Reshaping a minibinder against a tick glutathione S-transferase

The binder covers a largely helical surface of a putative glutathione S-transferase from hard ticks (Ixodidae), where aromatic and aliphatic side chains lie among a few charges and stretches of accessible backbone. The structures and binding effects described here may be plausible, but all are computed rather than measured.

Target sequence: MTARAYQTGMAFPSLTPGKLRLYSNRFCPFAQRVLLMLAAKKIDHEVINININKRPEWSTKVLPARTVPVLHQDNMVISGSMAIAEYLEEVYASPRLLPSDPYRKALDRSFLDLSLPVSCTVDF

Starting binder, 71 residues: QSEEEKIYKKAIKNPKFKKEFKKLKKEFKRIVKLAKKFEPSKIYKLFALDVVRQKFKKILYKFEEYLEENQ

Predicted structure:
């Protein structure tokens, strides 16, 4: 846990209109998937780290499943790393990072699923 | 040498942390083997491998905490 993570008692950081915000946690591999997409697409964004063990009170409004990552922009809230990655691919088309062919996309997801027995649950 | 490498060299002398790095090395090798078989797109390969890198950083962070608490 770092001193920069938001926790109980800290005020909600103001949301700038139009600004993409990622709610994240230090060392979370699922949040890293989104950060890789944002970096590769050179998307302007901010990151808000959340202390999952000592969540700020406002977190219930922006973390629908009490998990990170969550992408937040204006009234949009998207939970789940692959849901966010697919959203970013559709909204920010260049450069194209995910395959467009349905079979190729399914094979890539199979690869990722088969690699995953090493989930965040081991580290949290 | 990087700060990460210096910390790692200290951590592998501790049997508890050495065991964690050994598990992580096995995980890395399994992912590489799957990637050779599936030939995934670059971004999916990075998704899987960056998981290993984040775990590596977390083990180092926990080792630094251990040192502060015990030395």
């Amino acid at each position: 846990m770092t001193a920069r993570a938001y926790q109980t008692g800290m005020a909600f950081p103001s949301l700038t209109p139009g600004k993409l915000r990622l709610y994240s946690n230090r060392f979370c591999p699922f949040a890293q998937r989104v950060l890789l997409m944002l970096a590769a697409k050179k998307i302007d964004h901010e990151v808000i780290n959340i202390n999952i063990n000592k969540r700020p009170e406002w977190s219930t409004k922006v973390l629908p499943a009490r998990t990170v990552p969550v992408l937040h922009q204006d009234n949009m809230v998207i939970s789940g790393s692959m849901a966010i990655a697919e959203y970013l691919e559709e909204v920010y088309a260049s450069p194209r990072l995910l395959p467009s062919d349905p079979y190729r996309k399914a094979l890539d997801r199979s690869f990722l699923d088969l690699s995953l027995p090493v989930s965040c649950t081991v580290d949290f | 040498q990087s700060e990460e490498e210096k910390i790692y060299k200290k951590a592998i002398k501790n049997p508890k942390f050495k065991k964690e790095f050994k598990k992580l090395k096995k995980e890395f090798k399994r992912i590489v083997k799957l990637a050779k078989k599936f030939e995934p797109s670059k971004i999916y390969k990075l998704f899987a491998l960056d998981v290993v890198r984040q775990k590596f950083k977390k083990i180092l962070y926990k080792f630094e905490e251990y040192l502060e608490e015990n030395q």

The binder's second helix rests against the target's Phe111 and Leu114, the following loop hydrogen-bonds to target Asp108, and the third helix runs from target Leu112 to Phe27. Swaps always refer to the binder, and each design is made from and compared with the baseline, the best design so far.

Do Ile31Phe, Ala35Arg and Lys55Gly leave the target bound more firmly than the baseline does?

Result: No, about as firmly in the prediction, so the baseline stays. In the second helix, Phe31 settles against the target's Phe111, which isoleucine only grazes, while Arg35 gives up most of alanine's contact with that ring. These changes may cancel. Position 55 has no lasting contact either way.

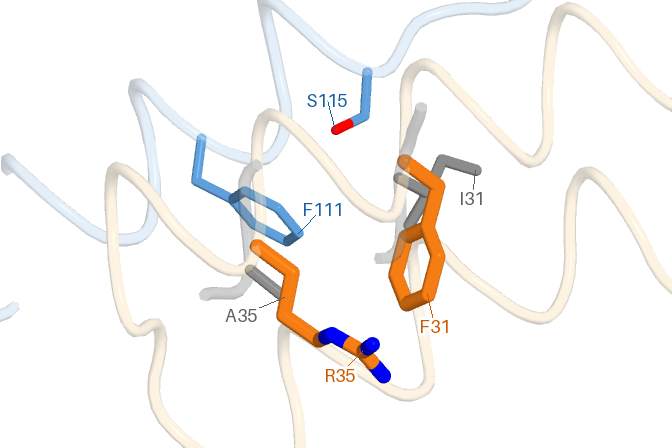
Ile31Phe and Ala35Arg beside target Phe111 and Ser115, with old side chains gray, new ones orange and target residues blue. Throughout, dashed lines are the polar contacts of just the one model drawn; a bond that most other predictions lack is treated as absent in the text.

Does binding survive Ile43Val and Tyr44Arg intact?

Result: No, predicted binding weakens greatly, and both swaps are dropped. Early in the third helix, Tyr44 nestles among the target's Met82, Leu98, Asp108, Arg109 and Leu112. Arginine forms a salt bridge with Asp108 but leaves Met82 and Leu98 and sits near the like-charged Arg109. A charge probably suits this greasy site poorly, although Val43, now closer against target Leu97 and Leu98, may also contribute.

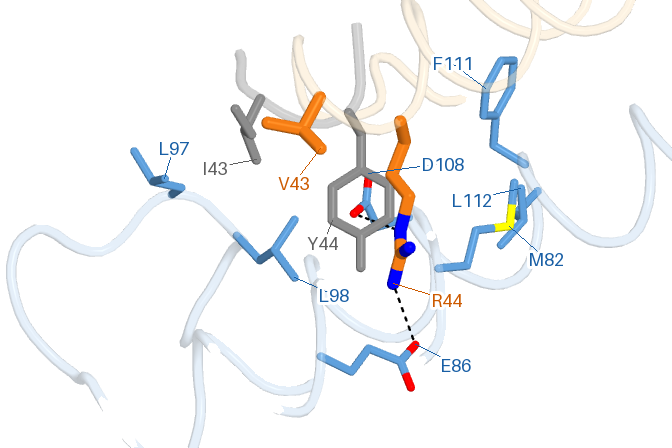
Tyr44Arg and Ile43Val with target Met82, Leu97, Leu98, Asp108 and Leu112.

Does binding get worse or better with Glu39Gly, Ile43Asn and Leu46Met?

Result: Far worse, the prediction suggests, so the baseline stays. Beforehand, the backbone of loop residue Glu39 hydrogen-bonds to the target's Arg104, while Ile43 and Leu46 brush target leucines. The new design cannot be placed reliably, so contacts offer no explanation. A looser loop or a polar asparagine beside leucines might be responsible.

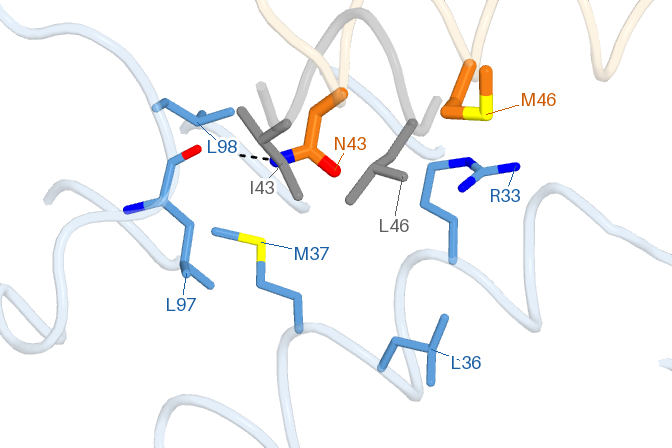
Ile43Asn and Leu46Met with target Leu36, Met37, Leu97 and Leu98.

Is the target held more firmly with Tyr44Phe and Phe47Asp?

Result: No, the computed hold is about the same, and neither swap is kept. Phe44 preserves most of tyrosine's packing without the hydroxyl. One helical turn along, Asp47 loses the ring's contacts with the target's Met37, Met82 and Leu112 but forms a salt bridge with target Arg33, which may compensate.

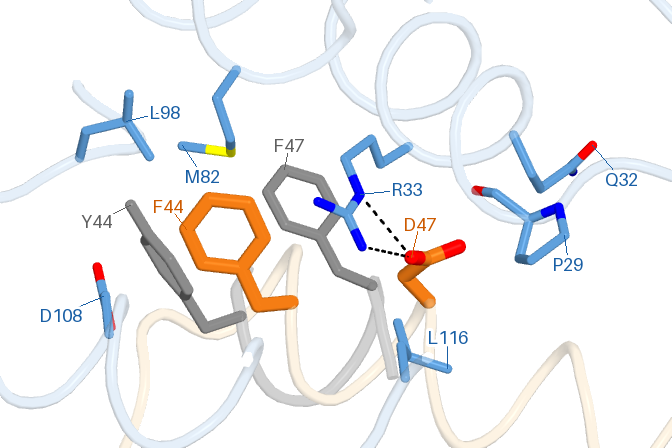
Tyr44Phe and Phe47Asp with target Arg33, Met82, Leu98 and Asp108.

Does binding come through Ala35Asp, Lys45Glu and Lys58Met intact?

Result: Yes, it is modelled as intact but no better, so the baseline stays. Asp35 loses most of alanine's contact with the target's Phe111, and position 45 only skims that ring either way. Met58 keeps target Phe27, trading Phe124 and a hydrogen bond to the Asp123 backbone for Thr121 and Val122. Lysine's charge seems dispensable here.

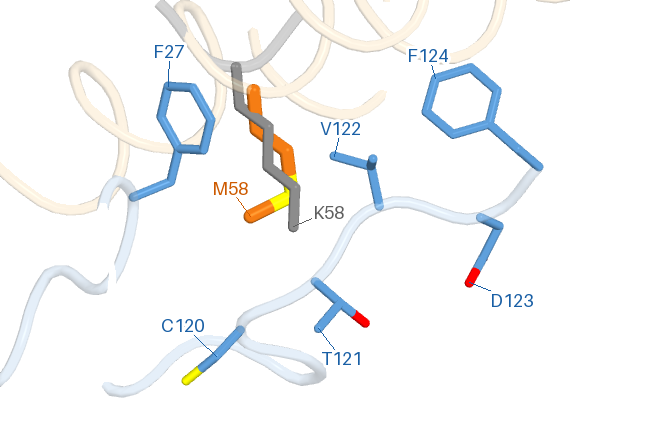
Lys58Met with target Phe27 and Cys120 through Phe124.

Can you tell whether binding gets worse or better with Phe47Leu, Asp50Ser and Lys55Glu?

Result: Worse, by prediction, and these third-helix swaps are dropped. Leu47 still meets the target's Arg33, Leu36 and Leu112 but no longer reaches Met37 or Met82. Unlike aspartate, it offers no salt bridge in exchange, which may explain the loss. Its effect is not isolated, however: Ser50 stays against target Gln32, and Glu55 now grazes target Cys120.

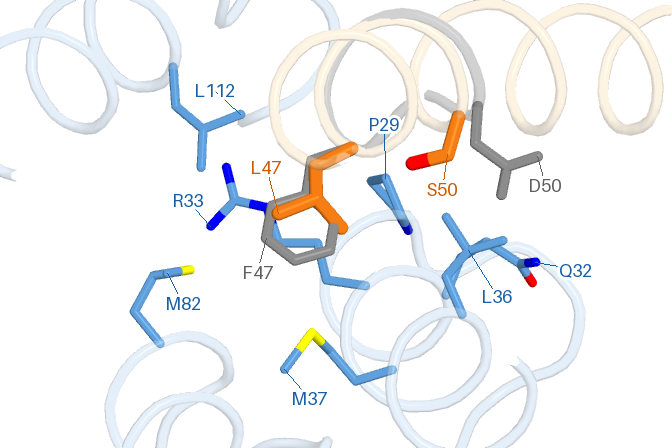
Phe47Leu and Asp50Ser with target Gln32, Arg33, Leu36, Met37, Met82 and Leu112.

Do Glu27His and Lys58Leu leave the target bound more firmly?

Result: Yes, more firmly in the prediction, and this becomes the baseline. Where Glu27 has no stable contact, His27 hydrogen-bonds to the backbone of the target's Ser115 and leans on Pro117, extending the second helix's footprint. Leu58 gives up target Asp123 and Phe124 and lies against Phe27 and Val122, suitable neighbors for a nonpolar side chain. Either swap could supply the gain.

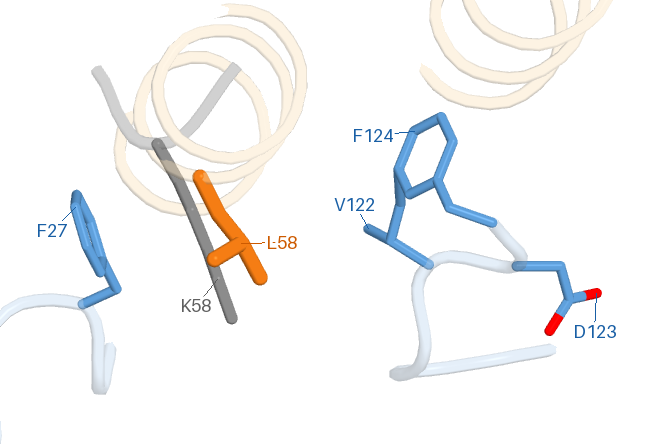
Lys58Leu with target Phe27, Val122, Asp123 and Phe124.

Does binding survive Glu20Ser, Ile31Val and Gln54Val intact?

Result: Yes, it is expected to stay about level, and the baseline stands. Ser20 removes a negative charge near the target's Asp123 but loses most of the contact with Phe124. Val31 remains marginal. Val54 adds target Phe27 and Gln32 to glutamine's contact with Pro29, while binder Lys57 leaves Phe27. Gains and losses appear to balance.

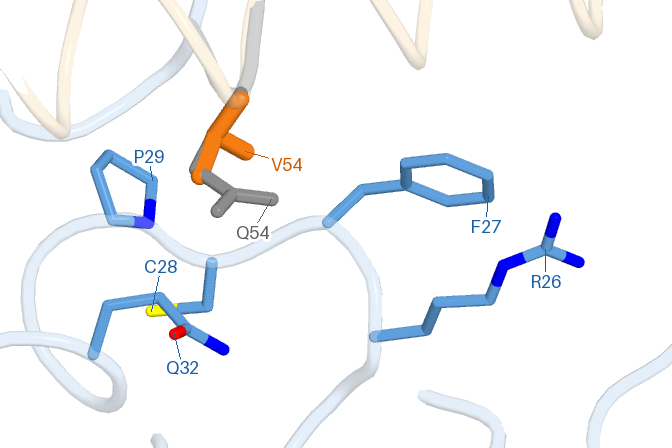
Gln54Val with target Arg26, Phe27, Pro29 and Gln32.

Is binding worse or better with Tyr44Met, Asp50Ala and Tyr61His?

Result: Better, as computed, and all three join the baseline. Met44 covers less than tyrosine, meeting the target's Asp108, Phe111 and Leu112. However, binder Ile43 now reaches target Met37 and Leu97, and binder Phe47 reaches target Ala85, so flexible methionine may let the helix settle closer. Ala50 keeps target Gln32 without a charge, and His61 keeps target Phe27 but loses Arg26. The credit cannot be divided.

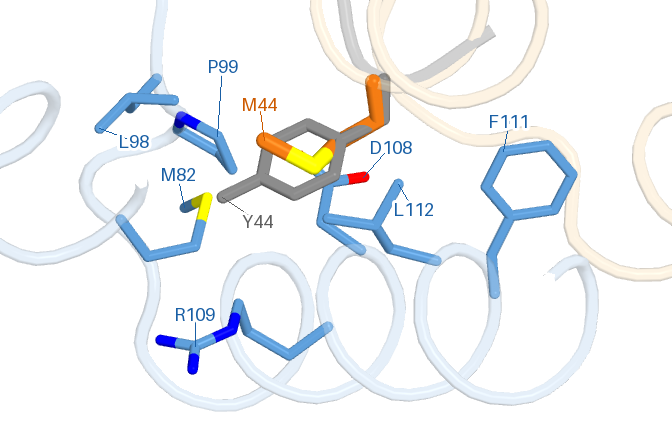
Tyr44Met with target Met82, Leu98, Asp108, Phe111 and Leu112.

Do Arg30Lys and Lys45Thr give a firmer hold than the baseline has?

Result: No, the predicted hold is much the same, and neither is kept. Arg30 hydrogen-bonds to the backbone of the target's Leu114 and Leu116, whereas lysine reaches only Leu114. Thr45 largely withdraws from target Phe111. Both losses seem affordable, perhaps because position 30 still donates a hydrogen bond.

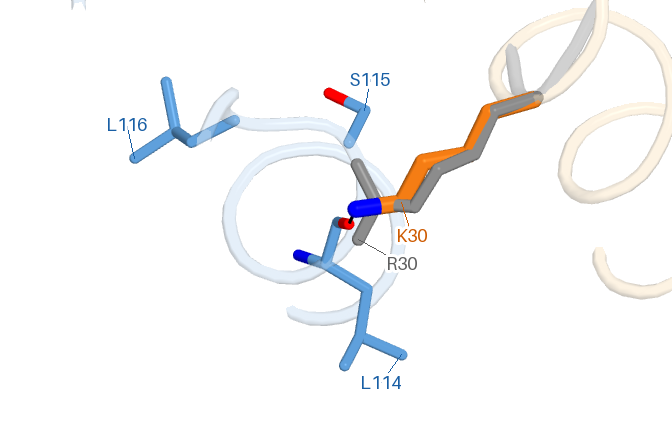
Arg30Lys with target Leu114, Ser115 and Leu116.

Does binding remain intact after Phe38Tyr, Lys45Thr and Val51Glu?

Result: Yes, and it is predicted to improve, making this the baseline. At the end of the second helix, Tyr38 keeps the target's Phe111 and Leu114 and exchanges Ser110 for the more hydrophobic Leu107. Glu51, longer than valine, spans target Pro29 and Pro117. Thr45 again loosens its contact with target Phe111. Since it also appears in the preceding level design, the other two swaps are likelier sources of the gain.

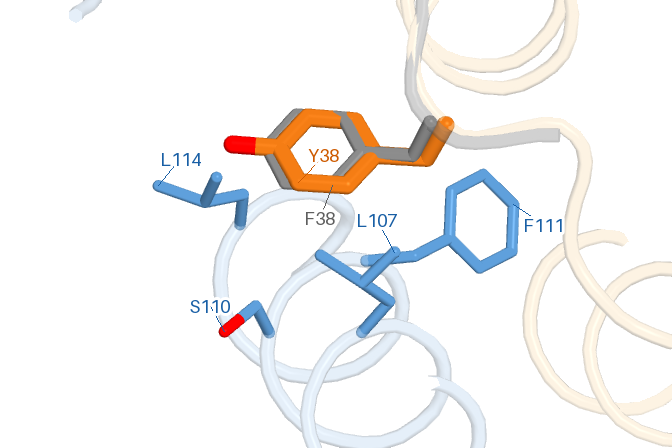
Phe38Tyr with target Leu107, Ser110, Phe111 and Leu114.

Does binding get worse or better with Gln54Phe and Lys57Tyr?

Result: Worse, according to the prediction, so both are dropped. In this baseline, Gln54 hydrogen-bonds to the backbone of the target's Arg26 and touches Phe27, Pro29 and Gln32. Phenylalanine gains Cys28 but loses Gln32 and the bond. Tyr57 only brushes target Phe27, where lysine makes full contact, and binder Arg30 loses its bond to target Leu116. Two bulky rings may fit this target loop poorly.

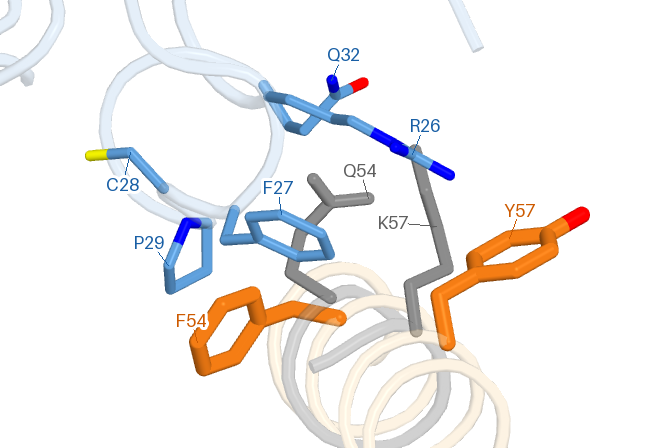
Gln54Phe and Lys57Tyr with target Arg26 through Pro29 and Gln32.

Is the target bound more firmly with Arg30Lys, Glu51Leu and Glu68Lys?

Result: No, about as firmly in the model, so the baseline stays. Lys30 this time keeps both backbone hydrogen bonds. Leu51 retains the target's Pro29 and trades Pro117 for Phe30, Ser115 and Leu116, suggesting that this position does not require a charge. Position 68 stays out of the interface.

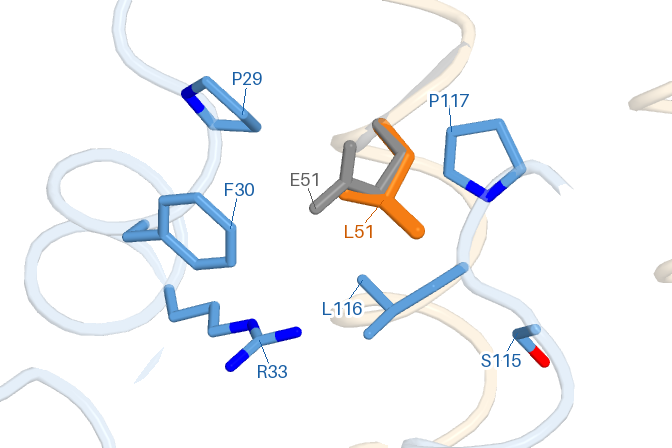
Glu51Leu with target Pro29, Phe30, Ser115, Leu116 and Pro117.

Does binding survive Ala35Leu, Ile43Leu and Leu46Trp intact?

Result: Yes, computed binding is about unchanged, and none is carried forward. Leu35 meets the target's Phe111 as alanine does, and Leu43 exchanges target Leu36 for Leu98. Trp46 replaces a glancing contact with packing on target Ala40, but binder Phe47 loses target Leu36. The extra bulk seems mostly to redistribute contacts.

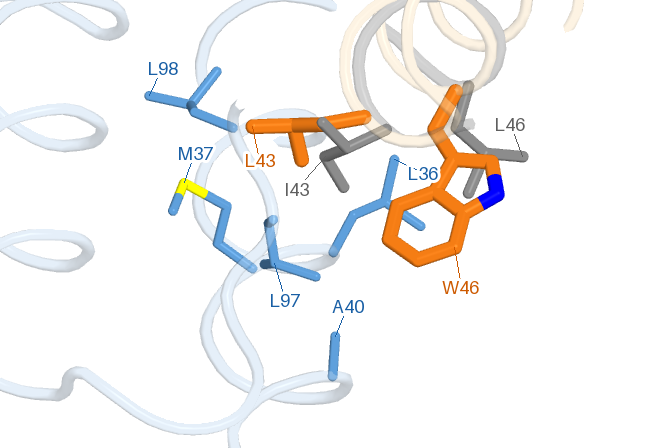
Ile43Leu and Leu46Trp with target Leu36, Met37, Ala40, Leu97 and Leu98.

Can you tell whether Arg30Pro, Ala35Leu and Leu46Glu make binding worse or better?

Result: Worse is the prediction, and the baseline stands. Pro30 loses all of arginine's contacts with the target's Leu114, Ser115 and Leu116. Proline cannot donate hydrogen bonds and tends to disrupt helices, making it the likeliest cause. Leu35 still meets target Phe111, and Glu46, like leucine, only skims target Leu36.

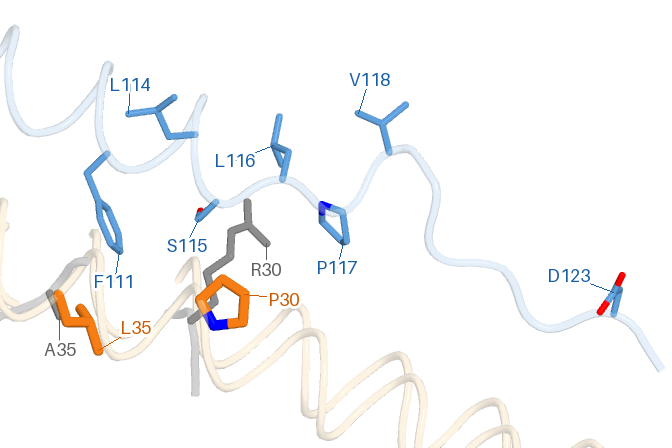
Arg30Pro and Ala35Leu with target Phe111 and Leu114 through Val118.

Do Leu34Ile, Tyr38Pro and Ile43Met leave the target bound more firmly?

Result: No, far less firmly in the prediction, so all are dropped. Pro38 keeps only the target's Leu107, abandoning Phe111 and Leu114, and binder Arg30 loses its bond to target Leu116. Ile34 retains leucine's partners, while Met43 exchanges target Leu36 for Leu98. The missing ring, perhaps with a distorted helix end, is the most plausible cause.

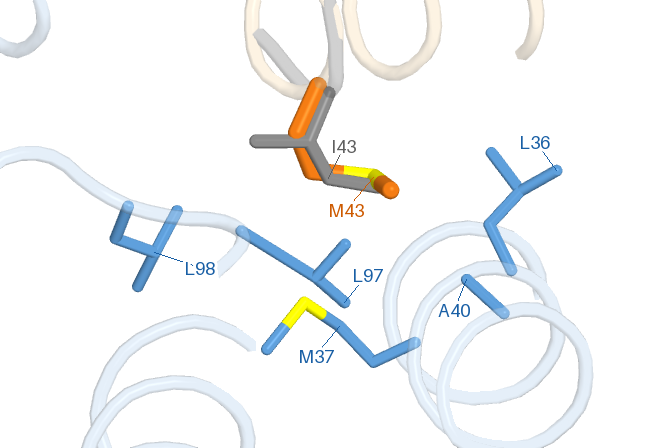
Ile43Met with target Leu36, Met37, Ala40, Leu97 and Leu98.

The best design overall carries Glu27His, Phe38Tyr, Tyr44Met, Lys45Thr, Asp50Ala, Val51Glu, Lys58Leu and Tyr61His. It is predicted to bind far better than the start, with a confidently modelled interface.

Final sequence: QSEEEKIYKKAIKNPKFKKEFKKLKKHFKRIVKLAKKYEPSKIMTLFALAEVRQKFKLILHKFEEYLEENQ

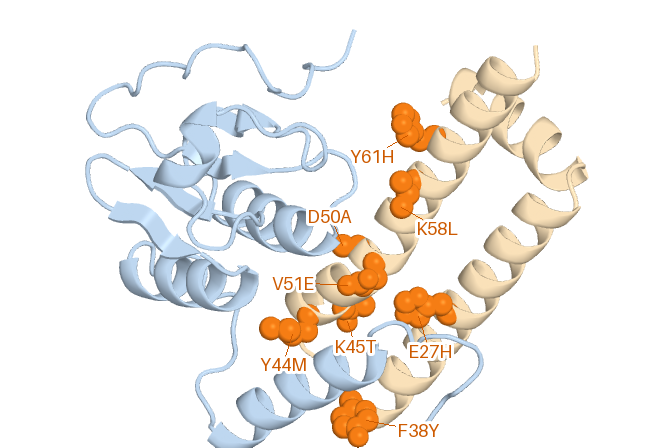
The whole final complex, with the target pale blue, the binder pale orange and side chains that differ from the start as orange spheres.

Along the binder's second helix, the predictions favor nonpolar cover for the target's Phe111 and Leu114, supplied by Leu34 and an aromatic ring at 38. They also favor hydrogen bonds to the nearby target backbone, from histidine at 27 and arginine or lysine at 30. In the binder's loop, Ser41 bonds to target Asp108, though no swap tests it.

Along the third helix, the favored designs have hydrophobic residues at 43 and 44, phenylalanine at 47, alanine at 50, and glutamate or leucine at 51. Glutamine or valine at 54, leucine at 58 and histidine at 61 line the target's Phe27. Because swaps come in groups, these preferences are inferences. On the same footing, the predictions argue against proline at 30 or 38, arginine at 44, glycine at 39 together with asparagine at 43, paired bulky rings at 54 and 57, and shrinking residue 47 without a compensating interaction.